Nanobody design against a Staphylococcus amidohydrolase

Target, Staphylococcus amidohydrolase: KEVQTVLGFHNDPSRPVSTFAIKTGAITSAVDRFEFNIKGVGGHAAKPEQCNDPVIVLAQLINSIQSIVSRNLSAFHEAVVTIGQISCGNTWNVIAVHAYVQGTVRSFDPVVRKLGETRLQDIADGLAQAYNMKINLNYTHLPGAVMNDEALTYKAIAVAQHVGYKVEMMEQPLTIGEDFSG

Starting nanobody (both chains are numbered sequentially): DVQLVESGGGLVQAGGSLRVSCAASGRTDDVMLVGWFRQAPGKEREFVAAIPLINGNTYYADSVKGRFTISRDSAKNTVYLQMNSLKPEDTAVYYCAASEWISLDGLYRPEKYDYWGQGTQVTVSS

Here is the predicted structure of the unmutated complex.
């Protein structure tokens, strides 16, 4: 069967009842997931000179990736880079052999999406060189931003106004992902 | 660099149990993820279970969840797959696989694993 039009609605609890919020273009974020593996050389905590401590590199990675949003992103674009989970180490007196990190990048503009991925890789490569340590980035693209068709958007506005809803044009998209965008 | 040897396969009646083992040797310090895959005749290898070696979590394909258990004995550099309530559709060659890298998004994908064993046959008769 041929499908001509797909219409979807998203509840926004931050808006008053009987208000219909809409925007042409992107209305939800693209969702990306990243994973870092940092391979060190472990050993006794009292003998760091015989090891290559991945905790030191992990600390630099955590701080350095915040520069993506703060220094590399235009003030007219939005993105979020978040580390959600870190695993490293087994016990207090042993330098770890490995650190694992996973997180997410949220963006709306495909150029910004690519910037996030590229900057994560460049930062990892730089830290690997600086500390003589292997760092691997796995980057997964999940569903993209939800895009409203312009003509259908104005038709939806007209219908909402006809039935008595107050229609608000959104100035900025939402940062949450949407299942049917991909 | 890393050698994986599976053992413990065989013939078992439906409803029965079997335990397969994967012994690792060589540069085992490089291994961060161990998984089990299986391949039935004429089909692609499919994911069965995996255990990342840094956080103790275990992961299973939906088709085996609740029936199979993956576990590790680090002292013996061995990973086990306990298979209970076996069904004829579990018949396959079971492969142990290992990776130098952890990818939780990629656990189910054979191309994410660097080292493979030669496999052990499991046959479940009806």
């Amino acid at each position: 069967k041929e499908v001509q039009t797909v219409l979807g609605f998203h509840n926004d609890p931050s808006r008053p009842v009987s208000t219909f919020a809409i925007k042409t273009g992107a209305i939800t974020s693209a969702v990306d997931r990243f994973e870092f593996n940092i391979k060190g050389v472990g050993g006794h905590a009292a003998k760091p000179e015989q090891c290559n401590d991945p905790v030191i590199v992990l600390a630099q990675l955590i701080n350095s990736i915040q520069s993506i949003v703060s220094r590399n992103l235009s003030a007219f674009h939005e993105a979020v880079v978040t580390i959600g989970q870190i695993s490293c180490g087994n016990t207090w007196n042993v330098i770890a052999v490995h650190a694992y990190v996973q997180g997410t990048v949220r963006s709306f503009d495909p150029v910004v999406r690519k910037l996030g991925e590229t900057r994560l890789q460049d930062i990892a490569d730089g830290l690997a060189q600086a500390y003589n340590m292997k760092i691997n980035l796995n980057y997964t693209h999940l569903p993209g931003a939800v895009m409203n068709d312009e003509a259908l958007t104005y038709k939806a506005i007209a219908v909402a106004q006809h039935v008595g809803y107050k229609v608000e044009m959104m100035e900025q998209p939402l940062t949450i992902g949407e299942d049917f965008s991909g | 660099d890393v050698q994986l040897v599976e053992s413990g396969g065989g013939l078992v009646q439906a409803g029965g149990s079997l335990r397969v083992s994967c012994a690792a040797s060589g540069r085992t310090d490089d291994v961060m993820l161990v998984g089990w895959f299986r391949q039935a005749p004429g089909k692609e290898r499919e994911f069965v279970a995996a255990i990342p070696l840094i956080n103790g979590n275990t992961y299973y394909a939906d088709s085996v969840k609740g029936r199979f258990t993956i576990s590790r004995d680090s002292a013996k550099n061995t990973v086990y797959l306990q298979m209970n309530s076996l069904k004829p559709e579990d018949t396959a060659v079971y492969y142990c696989a290992a990776s130098e890298w952890i990818s939780l998004d990629g656990l189910y994908r054979p191309e994410k694993y660097d080292y493979w064993g030669q496999g052990t046959q499991v046959t479940v008769s009806s």

All structures and binding outcomes here are computed, not measured.

1. If I102L+S103H+L104R is introduced into CDR3, predicted binding stays about the same. Binder positions 102 and 104 keep their backbone hydrogen bonds to target N37 and E35, which may explain the tolerance. Position 103 trades a hydrogen bond with target E35 for packing against N138, while the new arginine gives up target Y100 and sits near the like-charged R33. The starting design remains the incumbent.

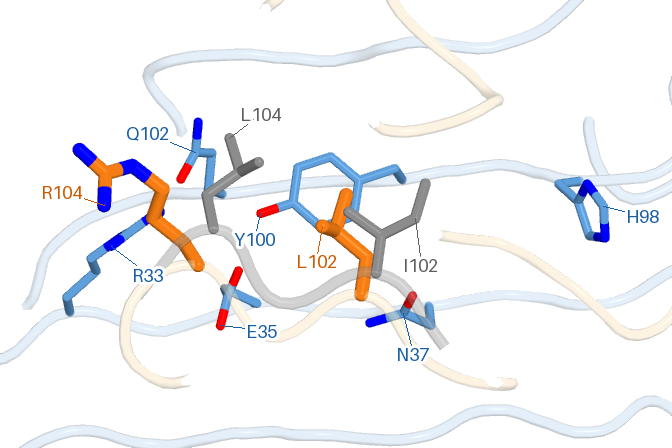
I102L and L104R near target R33, E35, N37 and Y100, with old side chains gray, new ones orange and target residues blue. Here and below, any dashes link polar atoms that lie close in one sampled model; some don't hold up in repeat predictions, and the text doesn't count them.

2. When W101S is applied, binding is expected to weaken. This CDR3 tryptophan lies against target strand residues N37, K39 and N136. The mutant cannot be placed reliably, but serine is probably too small to cover that surface. The tryptophan stays.

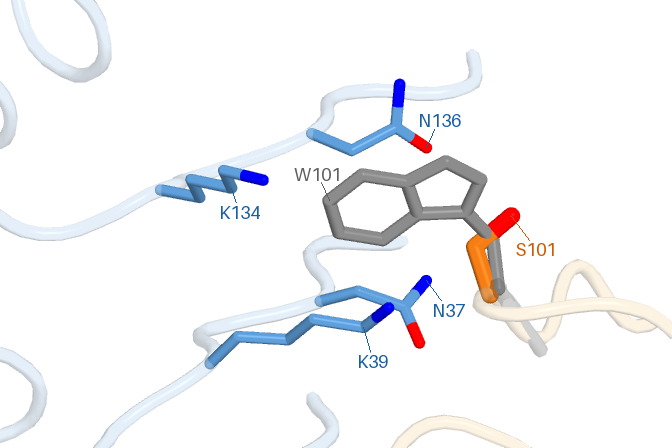
W101S laid onto the earlier design's pose, beside target N37, K39, K134 and N136.

3. Due to D30Y+N55Y, the modelled interaction is reinforced. Both old residues only graze the target. Now binder Y30 in CDR1 rests on target V97, and binder Y55 in CDR2 lies against target Q85 and Y100 and hydrogen bonds to Q102. The added aromatic surface plausibly outweighs the hydrogen bonds lost in CDR3, though this mutant does not separate the two changes. Both are carried forward.

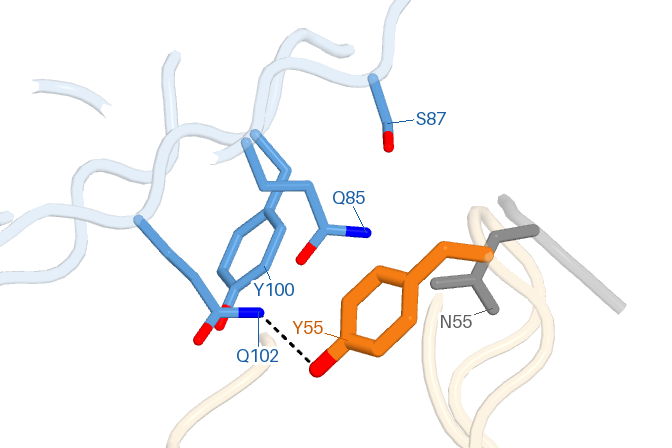
N55Y with target Q85, S87, Y100 and Q102.

4. If M32L goes ahead, the incumbent is predicted to remain the better binder. The CDR1 leucine keeps methionine's contact with target H98 and adds K39, but the pose moves. Binder Y55 gains hydrogen bonds, while binder Y30 leaves target V97 and binder I54 leaves target S87 and Y100. The branched side chain may fit less easily than flexible methionine, and it is dropped.

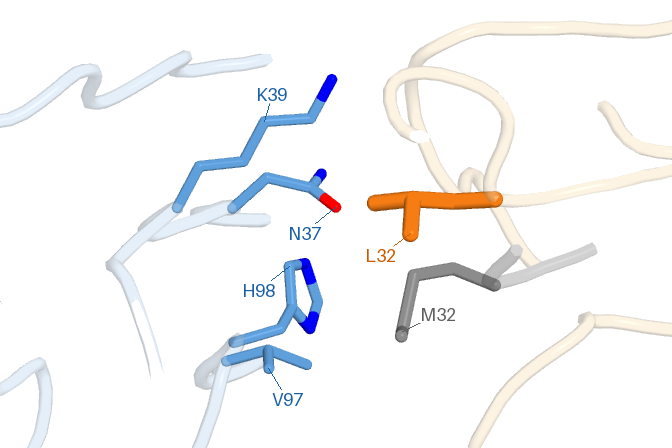
M32L with target N37, K39, V97 and H98.

5. In this mutant, I54T+L104V renders the binder less sticky, as modelled. Position 54 exchanges packing against target S87, H98 and Y100 for a backbone hydrogen bond to S87. Valine at 104 holds on to target E35 but no longer reaches R33. Both side chains shrink, so lost packing is a likely cause, and neither is kept.

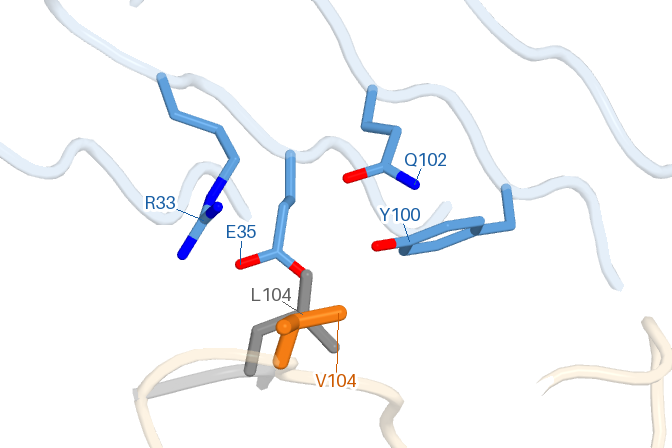
L104V with target R33, E35, Y100 and Q102.

6. Y30D+V31I+V34M has a negative predicted binding outlook. Position 30 loses its packing against target V97 and makes a backbone hydrogen bond to K39. Position 31, previously out of contact, only brushes target H98, and position 34 stays off the interface. Losing the ring or disturbing CDR1 from within could each be responsible. The incumbent stands.

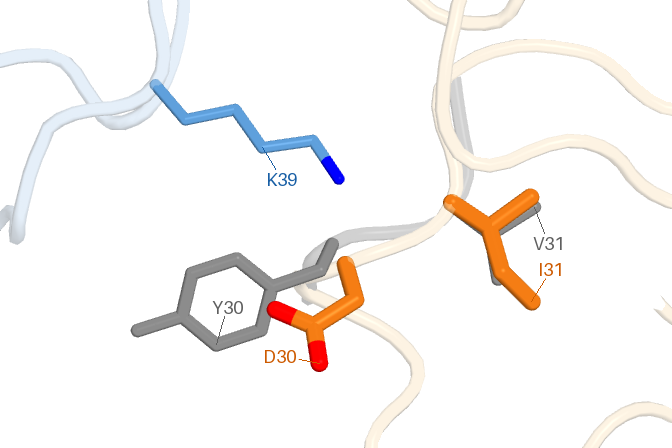
Y30D and V31I near target K39, with the old binder laid onto the new pose.

7. If I54L is introduced, computed binding stays about the same. Isoleucine touches target S87, H98 and Y100, whereas leucine touches only H98. This suggests that the packing from position 54 onto S87 and Y100 contributes little. The incumbent keeps isoleucine.

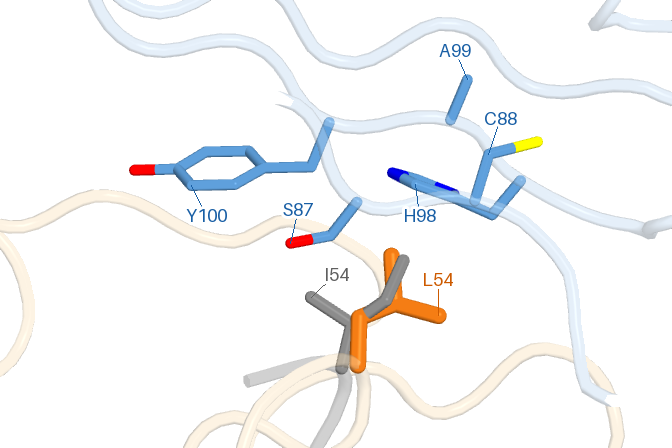
I54L with target S87, H98 and Y100.

8. When Y30E+V31T+S103H is applied, binding is predicted to strengthen. Position 30 lets go of target V97, but binder T31 hydrogen bonds to target K39 and lies against H98, where valine made no lasting contact. Binder H103 hydrogen bonds to target N136 and packs against N138, which serine only skimmed. The binder also settles differently, with its Y55 now hydrogen bonding to target H98 and the S87 backbone. These polar pairings probably drive the gain together, and the mutant becomes the incumbent.

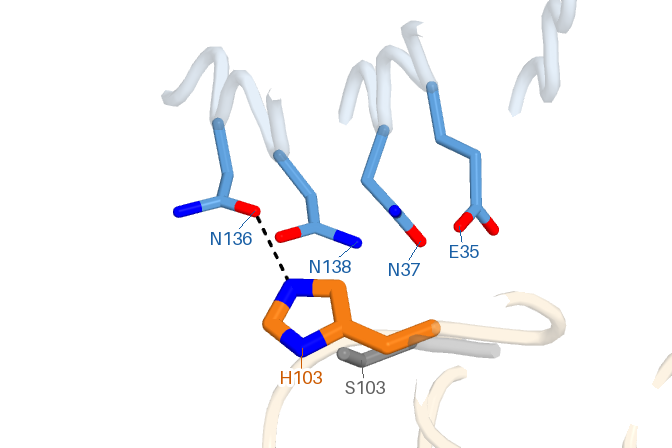
S103H with target E35, N37, N136 and N138.

9. Due to T31V+Y55F, the predicted interaction is severely undermined. Each change removes a hydroxyl while roughly preserving shape. Valine loses target K39 and H98. Phenylalanine still lies against target S87 and Y100 but lacks tyrosine's hydrogen bonds, and binder H103 loses its bond to target N136. Shape alone appears insufficient at one or both positions, and the mutant is discarded.

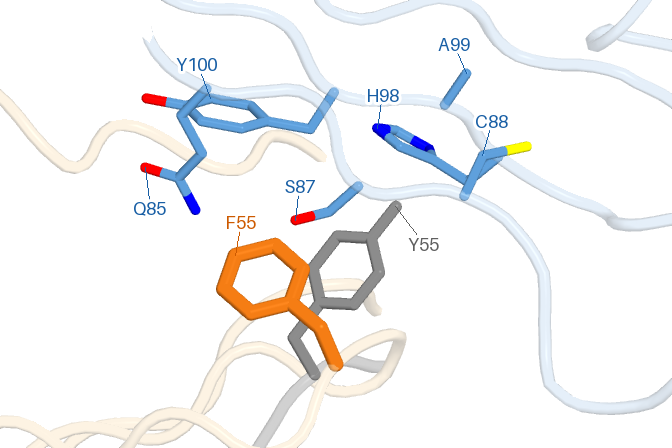
Y55F with target S87, H98 and Y100.

10. If T31K+Y55F+I102M goes ahead, the incumbent is expected to be the better binder by far. The changes remove the hydroxyls facing target K39, S87 and H98 and replace the isoleucine resting on target Y100. No dependable pose emerges, so new contacts cannot explain the loss. None of the changes is kept.

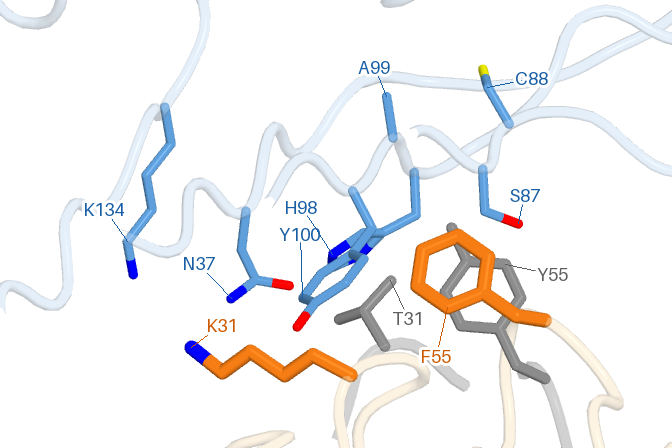
Y55F and T31K, with target residues including S87, H98 and Y100.

11. On its own, T31K renders the binder far less sticky in the prediction. Lysine lies along target K39, V97 and H98 and hydrogen bonds to the G40 backbone, but threonine's bond to K39 is gone. Replacing that partner of K39 with another positive charge probably costs more than the added contacts return. Threonine stays.

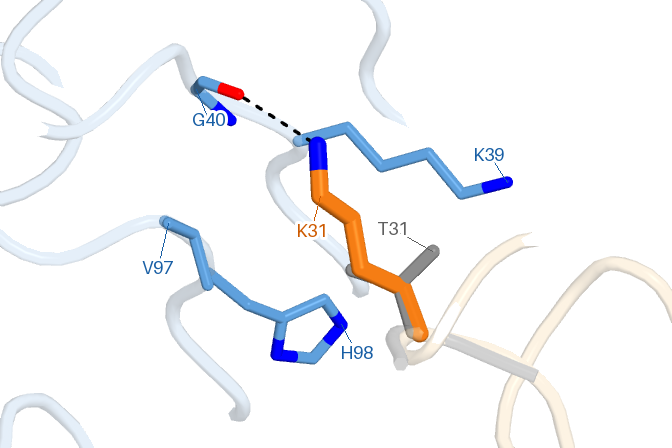
T31K with target K39, G40, V97 and H98.

12. For Y55N+L104Y+D105G, the computed binding outlook is strongly negative. The changes remove the CDR2 tyrosine, enlarge the residue against target Y100, and delete the carboxylate that forms a salt bridge with target R33. Any of these could matter, since the mutant's placement is too uncertain to interpret. The incumbent is retained.

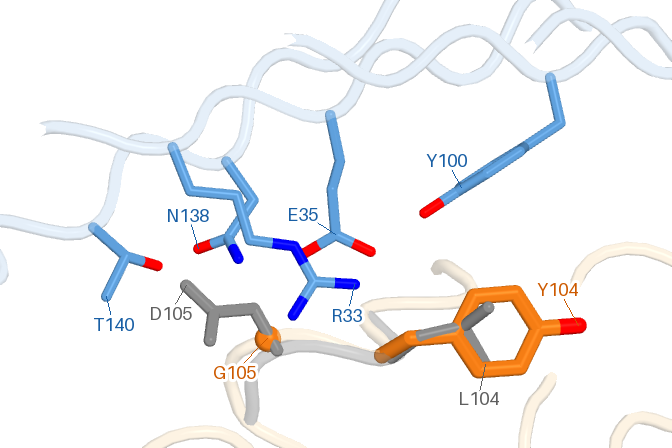
D105G and L104Y with target R33, E35, Y100 and T140.

13. If Y55N alone is introduced, predicted binding weakens sharply. Tyrosine spans target S87, H98 and Y100, while asparagine makes no stable contact. Binder T31 and H103 also lose their hydrogen bonds to target K39 and N136, suggesting that the tyrosine holds a pose on which the other loops rely. It is kept.

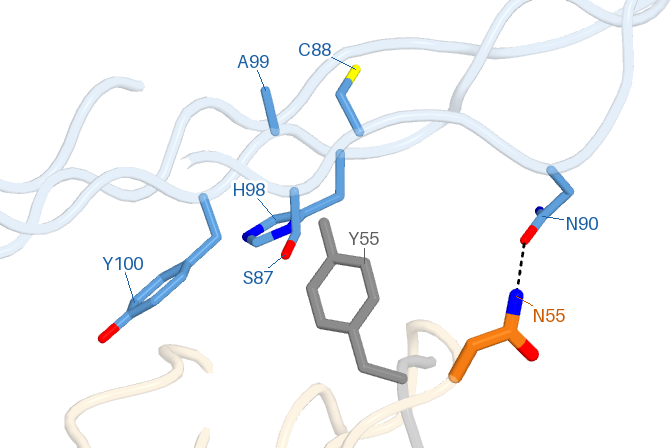
Y55N with target S87, H98 and Y100.

14. When T31I+Y55P+L104M is applied, binding is expected to weaken greatly. There is no trustworthy pose to inspect. Isoleucine and proline cannot reproduce the side-chain hydrogen bonds to target K39, S87 and H98, and proline may also distort CDR2. The effect of methionine replacing the leucine on target Y100 is unresolved. The incumbent holds.

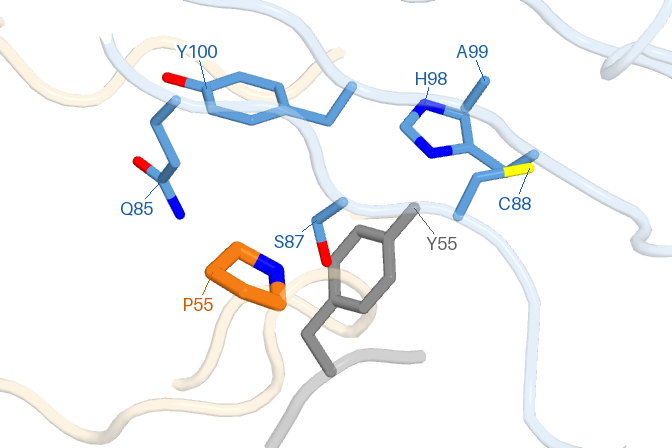
Y55P with target S87, H98 and Y100.

15. Due to S99H, the computed interaction is reinforced. Neither serine nor histidine at this CDR3 position makes lasting contact with the target, so the contacts do not explain the gain. An indirect effect on loop shape is possible. The change is carried forward.

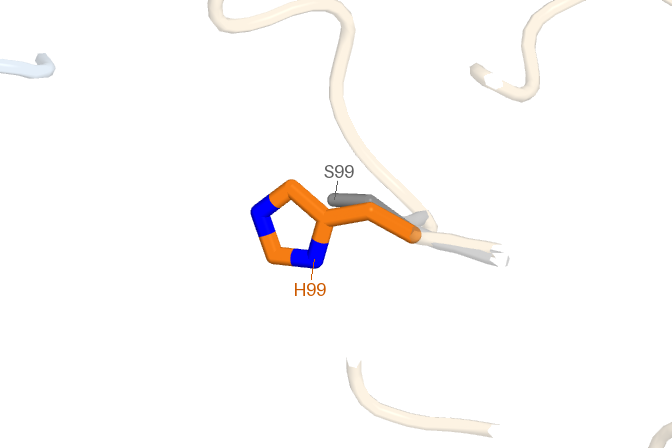
S99H, with no target residue close enough to be drawn.

The best design overall is mutant 15, which carries D30E+V31T+N55Y+S99H+S103H relative to the start and is predicted to bind far better: DVQLVESGGGLVQAGGSLRVSCAASGRTDETMLVGWFRQAPGKEREFVAAIPLIYGNTYYADSVKGRFTISRDSAKNTVYLQMNSLKPEDTAVYYCAAHEWIHLDGLYRPEKYDYWGQGTQVTVSS

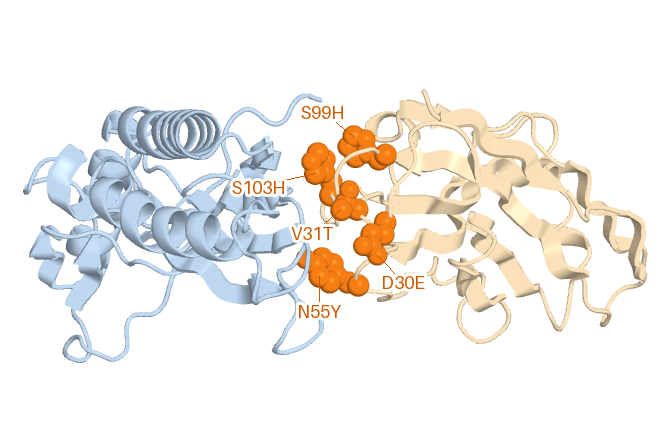
The whole final complex, with the target pale blue, the binder pale orange and side chains that differ from the start as orange spheres.

The predictions favor a binder whose CDR3 backbone hydrogen bonds along target E35, N37 and K39. On that loop they favor a large aromatic at 101, covering target N37, K39, K134 and N136. The best design also places binder I102 and L104 against target Y100, binder H103 against target N136 and N138, and binder D105 in a salt bridge with target R33, though none of these is tested alone. Histidine at 99 helps without a steady contact.

In the other loops, the predictions favor two hydroxyl-bearing residues: tyrosine at 55, meeting target S87, H98 and Y100, and threonine at 31, pairing with target K39. Methionine is preferred to leucine at 32, while 54 tolerates leucine in place of isoleucine. They disfavor lysine at 31, shrinking the aromatic at 55 or 101, and stripping the hydroxyls from 31 and 55 together.